Designing a nanobody against an ABM domain-containing protein

The surface this nanobody covers on its target, an ABM domain-containing protein, combines a helical stretch with neighboring strands. Much of it is hydrophobic, with a few charged and polar side chains.

Target sequence: MIAVIVKFQVKDEVKKQLANVDVARKHIQKVVEGCRNIPGLREKFFIMDPETYAQGAMLIWESREQFEEYMKSEEYQETVLDICEGDPSVEVYVHTANLIDGVLI

Starting nanobody: QVQLVESGGGLVQAGGSLRLSCAASGSTISTYTMGWYRQAPGKERELVAAINTDGSTNYADSVKGRFTISRDNAKNTVYLQMNSLKPEDTAVYYCNFLRFDPRYIYFPYEDYWGKGTPVTVSS

Computed backbone of the complex, before any changes:
Amino acid sequence: MIAVIVKFQVKDEVKKQLANVDVARKHIQKVVEGCRNIPGLREKFFIMDPETYAQGAMLIWESREQFEEYMKSEEYQETVLDICEGDPSVEVYVHTANLIDGVLI
Amino acid sequence: QVQLVESGGGLVQAGGSLRLSCAASGSTISTYTMGWYRQAPGKERELVAAINTDGSTNYADSVKGRFTISRDNAKNTVYLQMNSLKPEDTAVYYCNFLRFDPRYIYFPYEDYWGKGTPVTVSS
């Protein structure tokens, strides 16, 4: 399995739209719906940098190939590339283990 | 368990005013976005006004300059002052409680609604 960190600054125009709670509500519903059937996506942890307000996620993927196919998808285009200012930061690691409720798995 | 109770609705003449109240229990409102929505017969529910934790507000274009949202954190209550009322403002008005911080584009989705308070504006 691999761990991926994706971070990006959001375009100012998108930030202004998402400052409206009703628009923000609809946007996150669409993001969640789009994630439901992505092949090889195991977990997604949404994150924000408290100093820069960069948005993003930490993702756990079954394989690097599935993540690379996701980066070519319409889902990645619409939810990351279309809303980001400049290019997103993408870091890829080998995911070796989890510690969950005191159990190493 | 969060509960929201609206009050202050009723029948009013066009050009008149009403003040809606929404009292919250089971949680404090100071850390949440509070909003008023309305639904007229045969129409979809629409946002009227919202007030964020930092005090910033959003209004529907149709009510800007006529309606004012405010909160009293000590009373755990949000208000909608409705002035210069028009027949088109006739609807059921719903209080909404949402965990929302505009600094995040992704947030925990926790959503509560009141039962609604009817407002009728006569010609």

Numbering runs sequentially along each chain, not by an antibody scheme. The complexes are computer models, and every binding outcome is predicted from them rather than measured.

At the start, the binder's CDR3 loop makes most of the contacts. Its F100, F107 and Y109 lie against the helical stretch, while Y104, I105 and Y106 reach the strands. Binder Y37, N96 and D111 make polar contacts with target R25. All edits are to the binder, and each mutant is built from and compared with the best design so far.

1. What do F100→M, R103→K and Y104→I do to binding? Prediction: they weaken it. In the starting CDR3, F100 rests on target A19, V21 and A24, R103 on target Y53, and Y104 on target M48. Losing two broad aromatic faces may loosen this packing, but the mutant cannot be placed reliably, so its contacts are unknown.

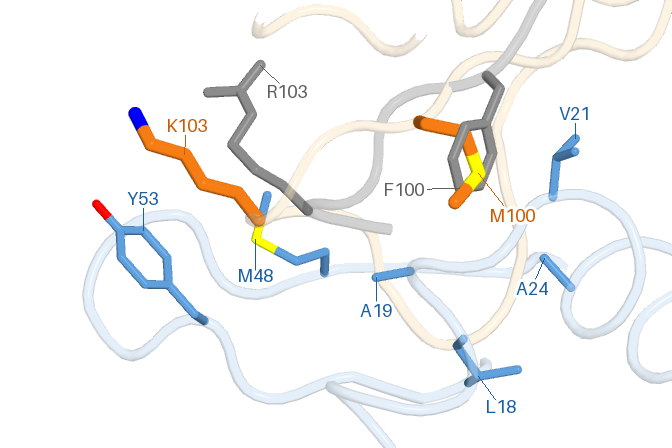
F100→M and R103→K near target V21, A24 and Y53, with old side chains gray, new ones orange and target residues blue. Throughout, dashed lines are the polar contacts of just the one model drawn; the text counts only contacts that most of the models share.

2. Should F100→M, Y104→H and I105→N encourage or worry us? Prediction: worry us, as binding should worsen. Binder I105 nestles against target F8, V10, L18 and Q55, a mostly oily setting that probably suits polar asparagine poorly. With no dependable pose and two other CDR3 edits, that remains an inference.

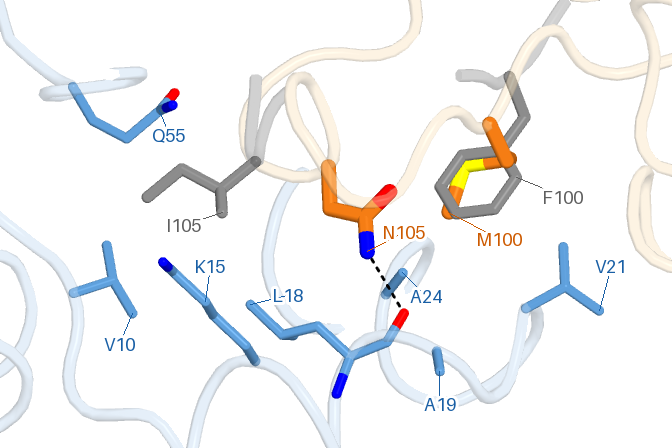
I105→N and F100→M beside target V10, L18, V21 and Q55.

3. Is the mutant with N52→E, N58→I and F100→G affinity-enhancing, affinity-reducing or neutral? Prediction: affinity-reducing. The two CDR2 asparagines only graze the target around A19, whereas F100 packs there. Glycine removes the ring and adds flexibility, a plausible cost, though the new pose is uncertain.

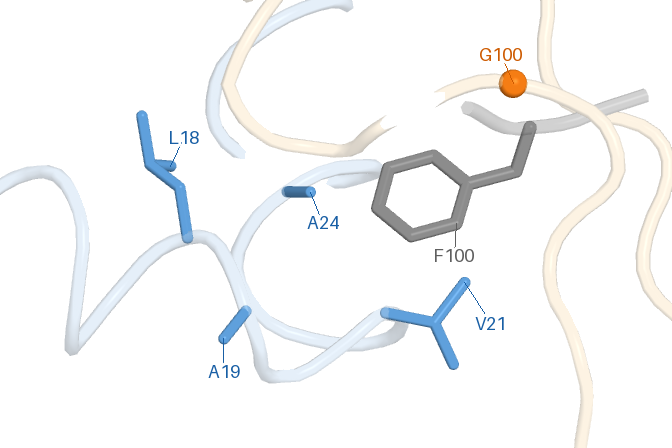
F100→G beside target L18, A19, V21 and A24.

4. What happens to binding with F100→G, Y104→F and Y106→F? Prediction: it likely goes down. Binder Y106 lies against target I28, V31 and F46. Both tyrosines lose only a hydroxyl, while position 100 again loses its whole side chain. No trustworthy pose emerges to show which loss matters.

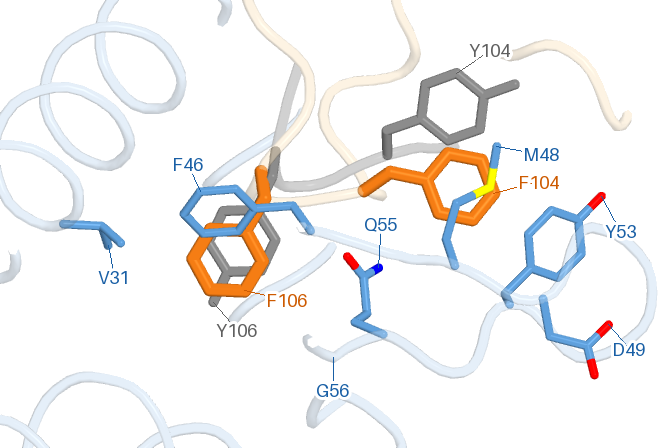
Y106→F and Y104→F near target V31, F46 and M48.

5. What if we go with R103→H, Y104→Q and F107→E? Prediction: binding gets weaker. In CDR3, F107 covers target A24 and I28, and Y104 covers target M48. Charged glutamate and polar glutamine are probably poor partners for these nonpolar residues, although the mutant's placement is unresolved.

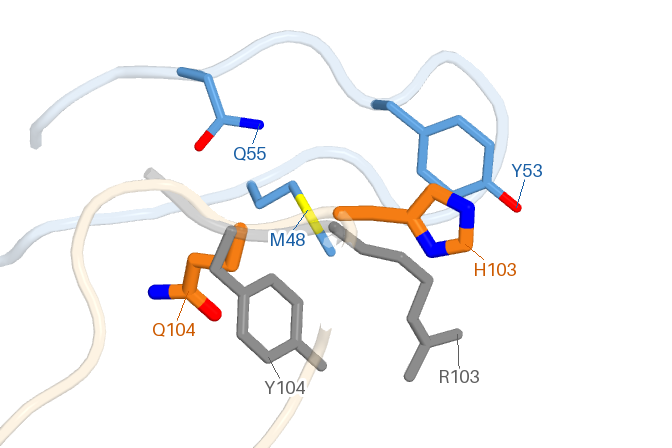
R103→H and Y104→Q near target M48, Y53 and Q55.

6. Is the mutant with N58→L, R103→S and D111→K worth making for tighter binding? Prediction: no, it probably binds worse. Binder D111 forms a salt bridge with target R25, and lysine would turn that attraction into repulsion. This is a reasonable explanation, but there is no reliable pose to support it.

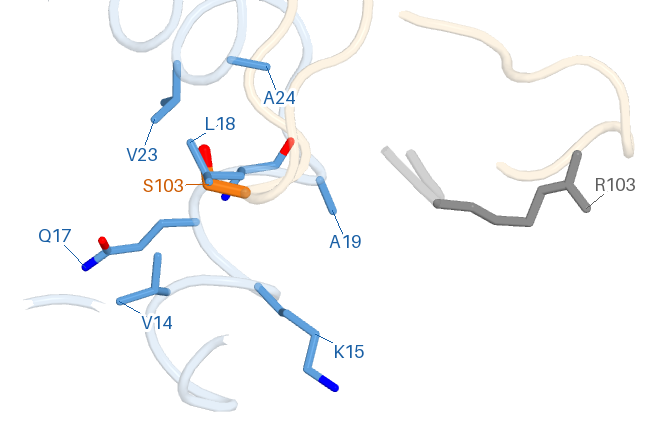
R103→S, with the mutant laid onto the earlier design's pose, near target K15, L18 and A19.

7. What do N58→T, L98→T and Y109→L do to binding? Prediction: they strengthen it. In CDR3, Y109 leans on target R25 and hydrogen-bonds to target Q29; leucine instead meets target I28, a good hydrophobic match. T98 only brushes target V21, where L98 packs, and position 58 stays peripheral. The new packing may outweigh the losses, but no edit is isolated. All three are carried forward.

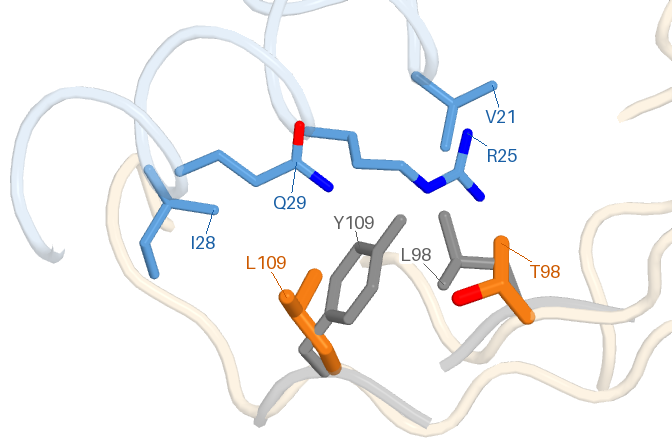
Y109→L and L98→T beside target V21, R25, I28 and Q29.

8. Should T58→N, F107→V and D111→Y encourage or worry us? Prediction: worry us, as binding should worsen. Y111 lies against target R25 without the salt bridge, and binder Y37 and N96 lose their hydrogen bonds to that arginine. V107 gives up packing with target A24, while N58 hardly engages. Y37 gains contacts with target N20 and V21, apparently too little to offset the disrupted polar network.

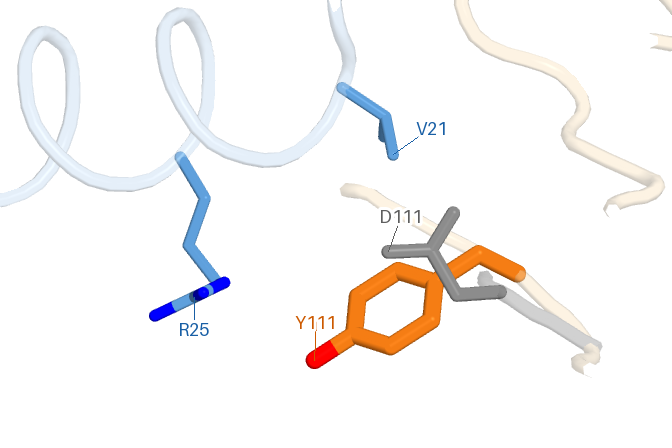
D111→Y near target V21 and R25, with the old binder laid onto the new pose.

9. Is the mutant with F100→Y, Y106→F and F107→V affinity-enhancing, affinity-reducing or neutral? Prediction: strongly affinity-reducing. In the best design so far, Y106 meets target H27, V31 and F46, while F100 and F107 share target A24. Two edits merely add or remove a hydroxyl. Without a credible new pose, the contacts do not explain so large a drop.

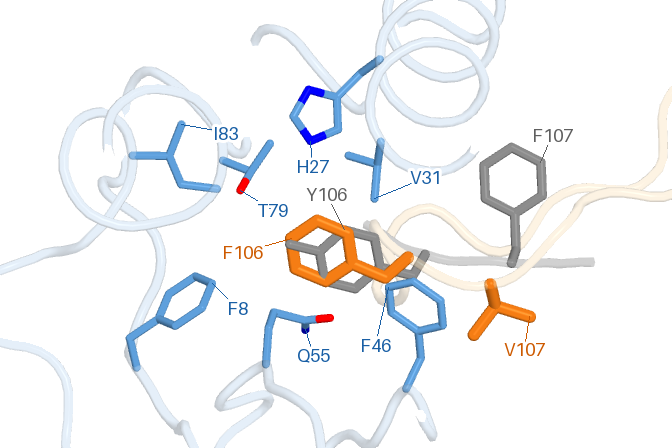
Y106→F and F107→V near target H27, V31 and F46.

10. What happens to binding with I105→L, F107→V and L109→M? Prediction: it likely goes up. L105 keeps target F8 and the backbone hydrogen bond to target Q55, but leaves target V10 and L18. V107 lets go of target A24 and only skims target I28. The longer, flexible M109 spans both target R25 and I28, which may compensate. All three edits are kept.

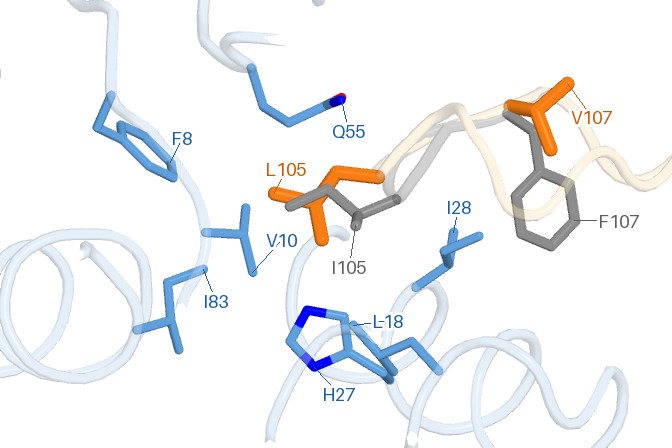
I105→L and F107→V among target F8, V10, L18, I28 and Q55.

11. What if we go with F100→V, Y104→A and D111→N? Prediction: binding gets much weaker. These edits shrink the side chains covering target V21 and M48 and remove the charge paired with target R25. Three separate footholds may suffer at once, though modeling settles on no clear pose.

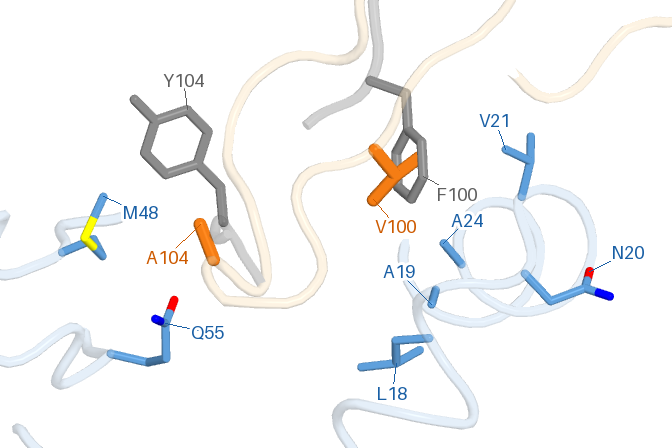
F100→V and Y104→A near target A19, V21, A24 and M48.

12. Is the mutant with L105→V, Y106→S and V107→P worth making for tighter binding? Prediction: no, it probably binds far worse. Small, polar S106 loses tyrosine's hydrogen bond to target H27 and its hydrophobic packing. V105 shifts from target F8 toward target L18, A24 and I28, and binder R103 loses its backbone hydrogen bond to target Q55. P107 picks up target I28, V32 and F46, but this rearrangement seems a poor substitute.

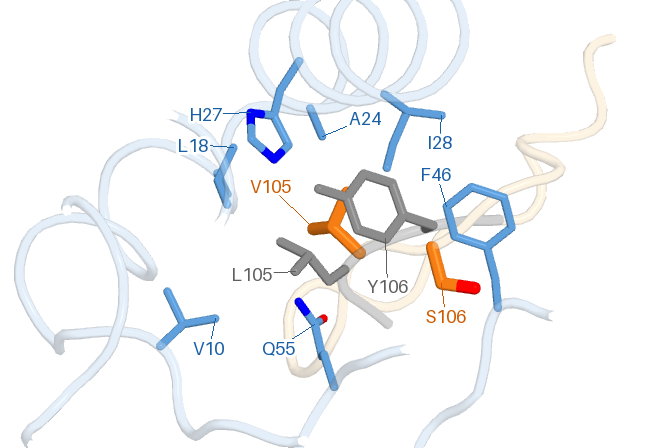
L105→V and Y106→S among target L18, H27, I28, F46 and Q55.

13. What do N96→D, T98→S and Y106→H do to binding? Prediction: they weaken it greatly. Binder N96 hydrogen-bonds to target R25, with T98 lightly touching nearby. Aspartate might seem a natural partner for arginine, but any benefit is hidden here. Histidine may be too polar for target I28, V31 and F46; the new contacts cannot be determined.

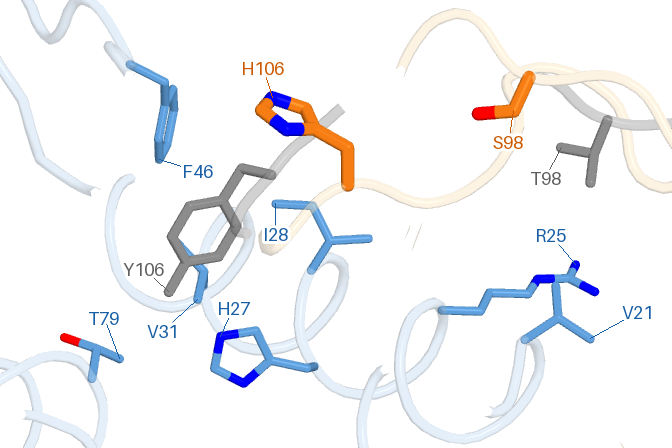
Y106→H and T98→S near target V21, R25, H27 and F46.

14. Should R103→F, Y104→H and L105→M encourage or worry us? Prediction: worry us, as binding should worsen sharply. The backbones of binder R103 and L105 both hydrogen-bond to target Q55, and Y104 between them meets target M48. Changing three consecutive side chains could alter the loop shape those bonds need, although no firm pose shows this.

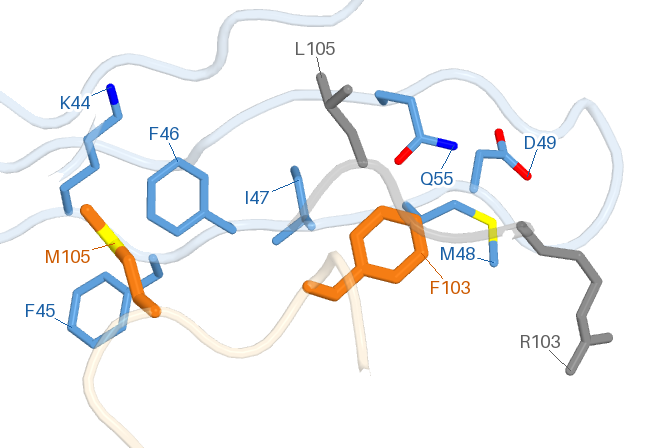
L105→M and R103→F, with the mutant laid onto the earlier design's pose, near target F46, M48 and Q55.

15. Is the mutant with F100→S, Y106→M and D111→G affinity-enhancing, affinity-reducing or neutral? Prediction: strongly affinity-reducing. The binder loses the ring over target V21 and A24 and the carboxylate facing target R25. Methionine keeps position 106 hydrophobic, but those losses and an uncertain pose prevent judging it separately.

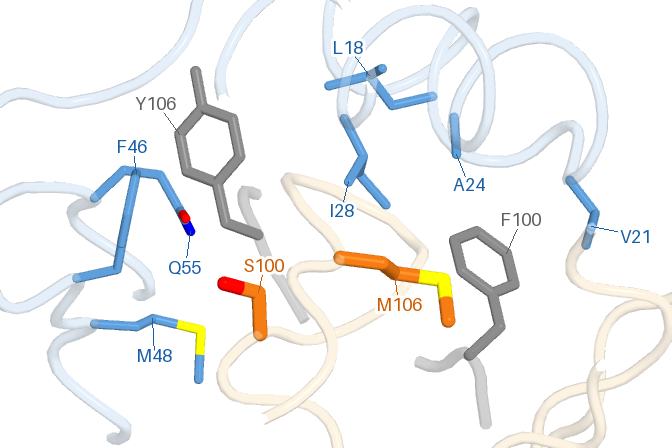
Y106→M and F100→S near target V21, A24, I28 and F46.

16. What happens to binding with T58→D, F100→Y and Y106→I? Prediction: it likely goes up. I106 retains target I28, V31 and F46, suggesting that a branched aliphatic group can serve here without the hydrogen bond to target H27. Binder L105 now packs against that histidine. Y100 keeps a ring on target V21 and A24, while D58 makes no lasting contact. The three edits are carried forward together.

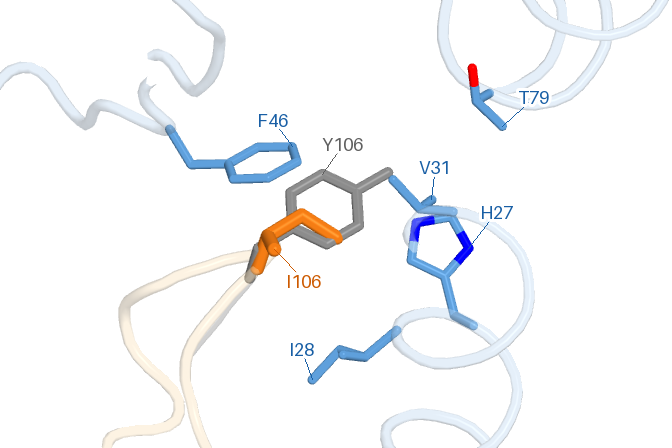
Y106→I among target H27, I28, V31 and F46.

17. What if we go with Y100→T, L105→R and V107→T? Prediction: binding gets much weaker. Arginine would bring a charge to where L105 meets target F8, H27 and Q55, and T100 lacks the ring covering target V21 and A24. V107 has little contact to lose, so the other edits are likelier causes, though the pose is undetermined.

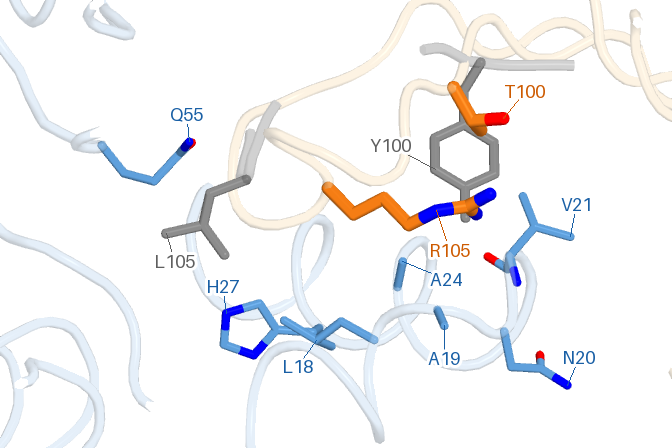
L105→R and Y100→T near target L18, V21, A24 and H27.

The best design overall is mutant 16, predicted to bind far better than the start, with a confidently modeled interface. Its net edits are N58→D, L98→T, F100→Y, I105→L, Y106→I, F107→V and Y109→M.

Final nanobody: QVQLVESGGGLVQAGGSLRLSCAASGSTISTYTMGWYRQAPGKERELVAAINTDGSTDYADSVKGRFTISRDNAKNTVYLQMNSLKPEDTAVYYCNFTRYDPRYLIVPMEDYWGKGTPVTVSS

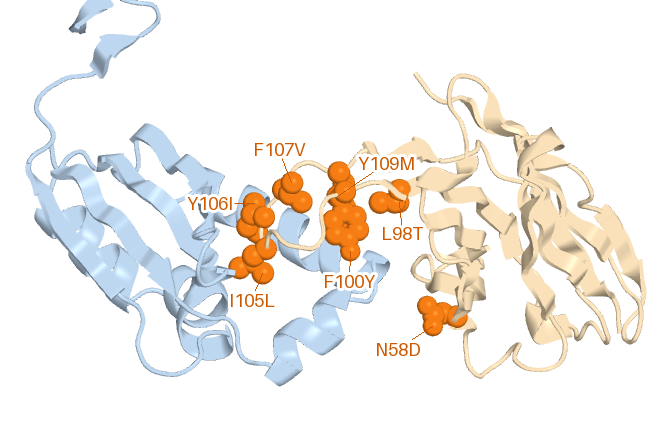
The final complex, with the target pale blue, the binder pale orange and side chains that differ from the start as orange spheres.

What does this target want from a binder? Since edits always come in groups, lessons about single positions are inferences. The predictions favor a largely hydrophobic CDR3: an aromatic ring at 100 over target V21 and A24, tyrosine at 104 on target M48, leucine or isoleucine at 105 against target F8, isoleucine or tyrosine at 106 against target I28, V31 and F46, and methionine or leucine at 109 reaching target I28. Binder position 107 can do without a ring, and 58 offers little direct contact.

They also favor two polar anchors. Target R25 takes a salt bridge from binder D111, hydrogen bonds from Y37, N96 and T98, and packing from framework W113. Target Q55 bonds to the binder backbone at 103 and 105. The predictions disfavor combinations that remove the charge at 111, strip the ring from 100, replace Y104, or put strongly polar or charged side chains at 105 or 106.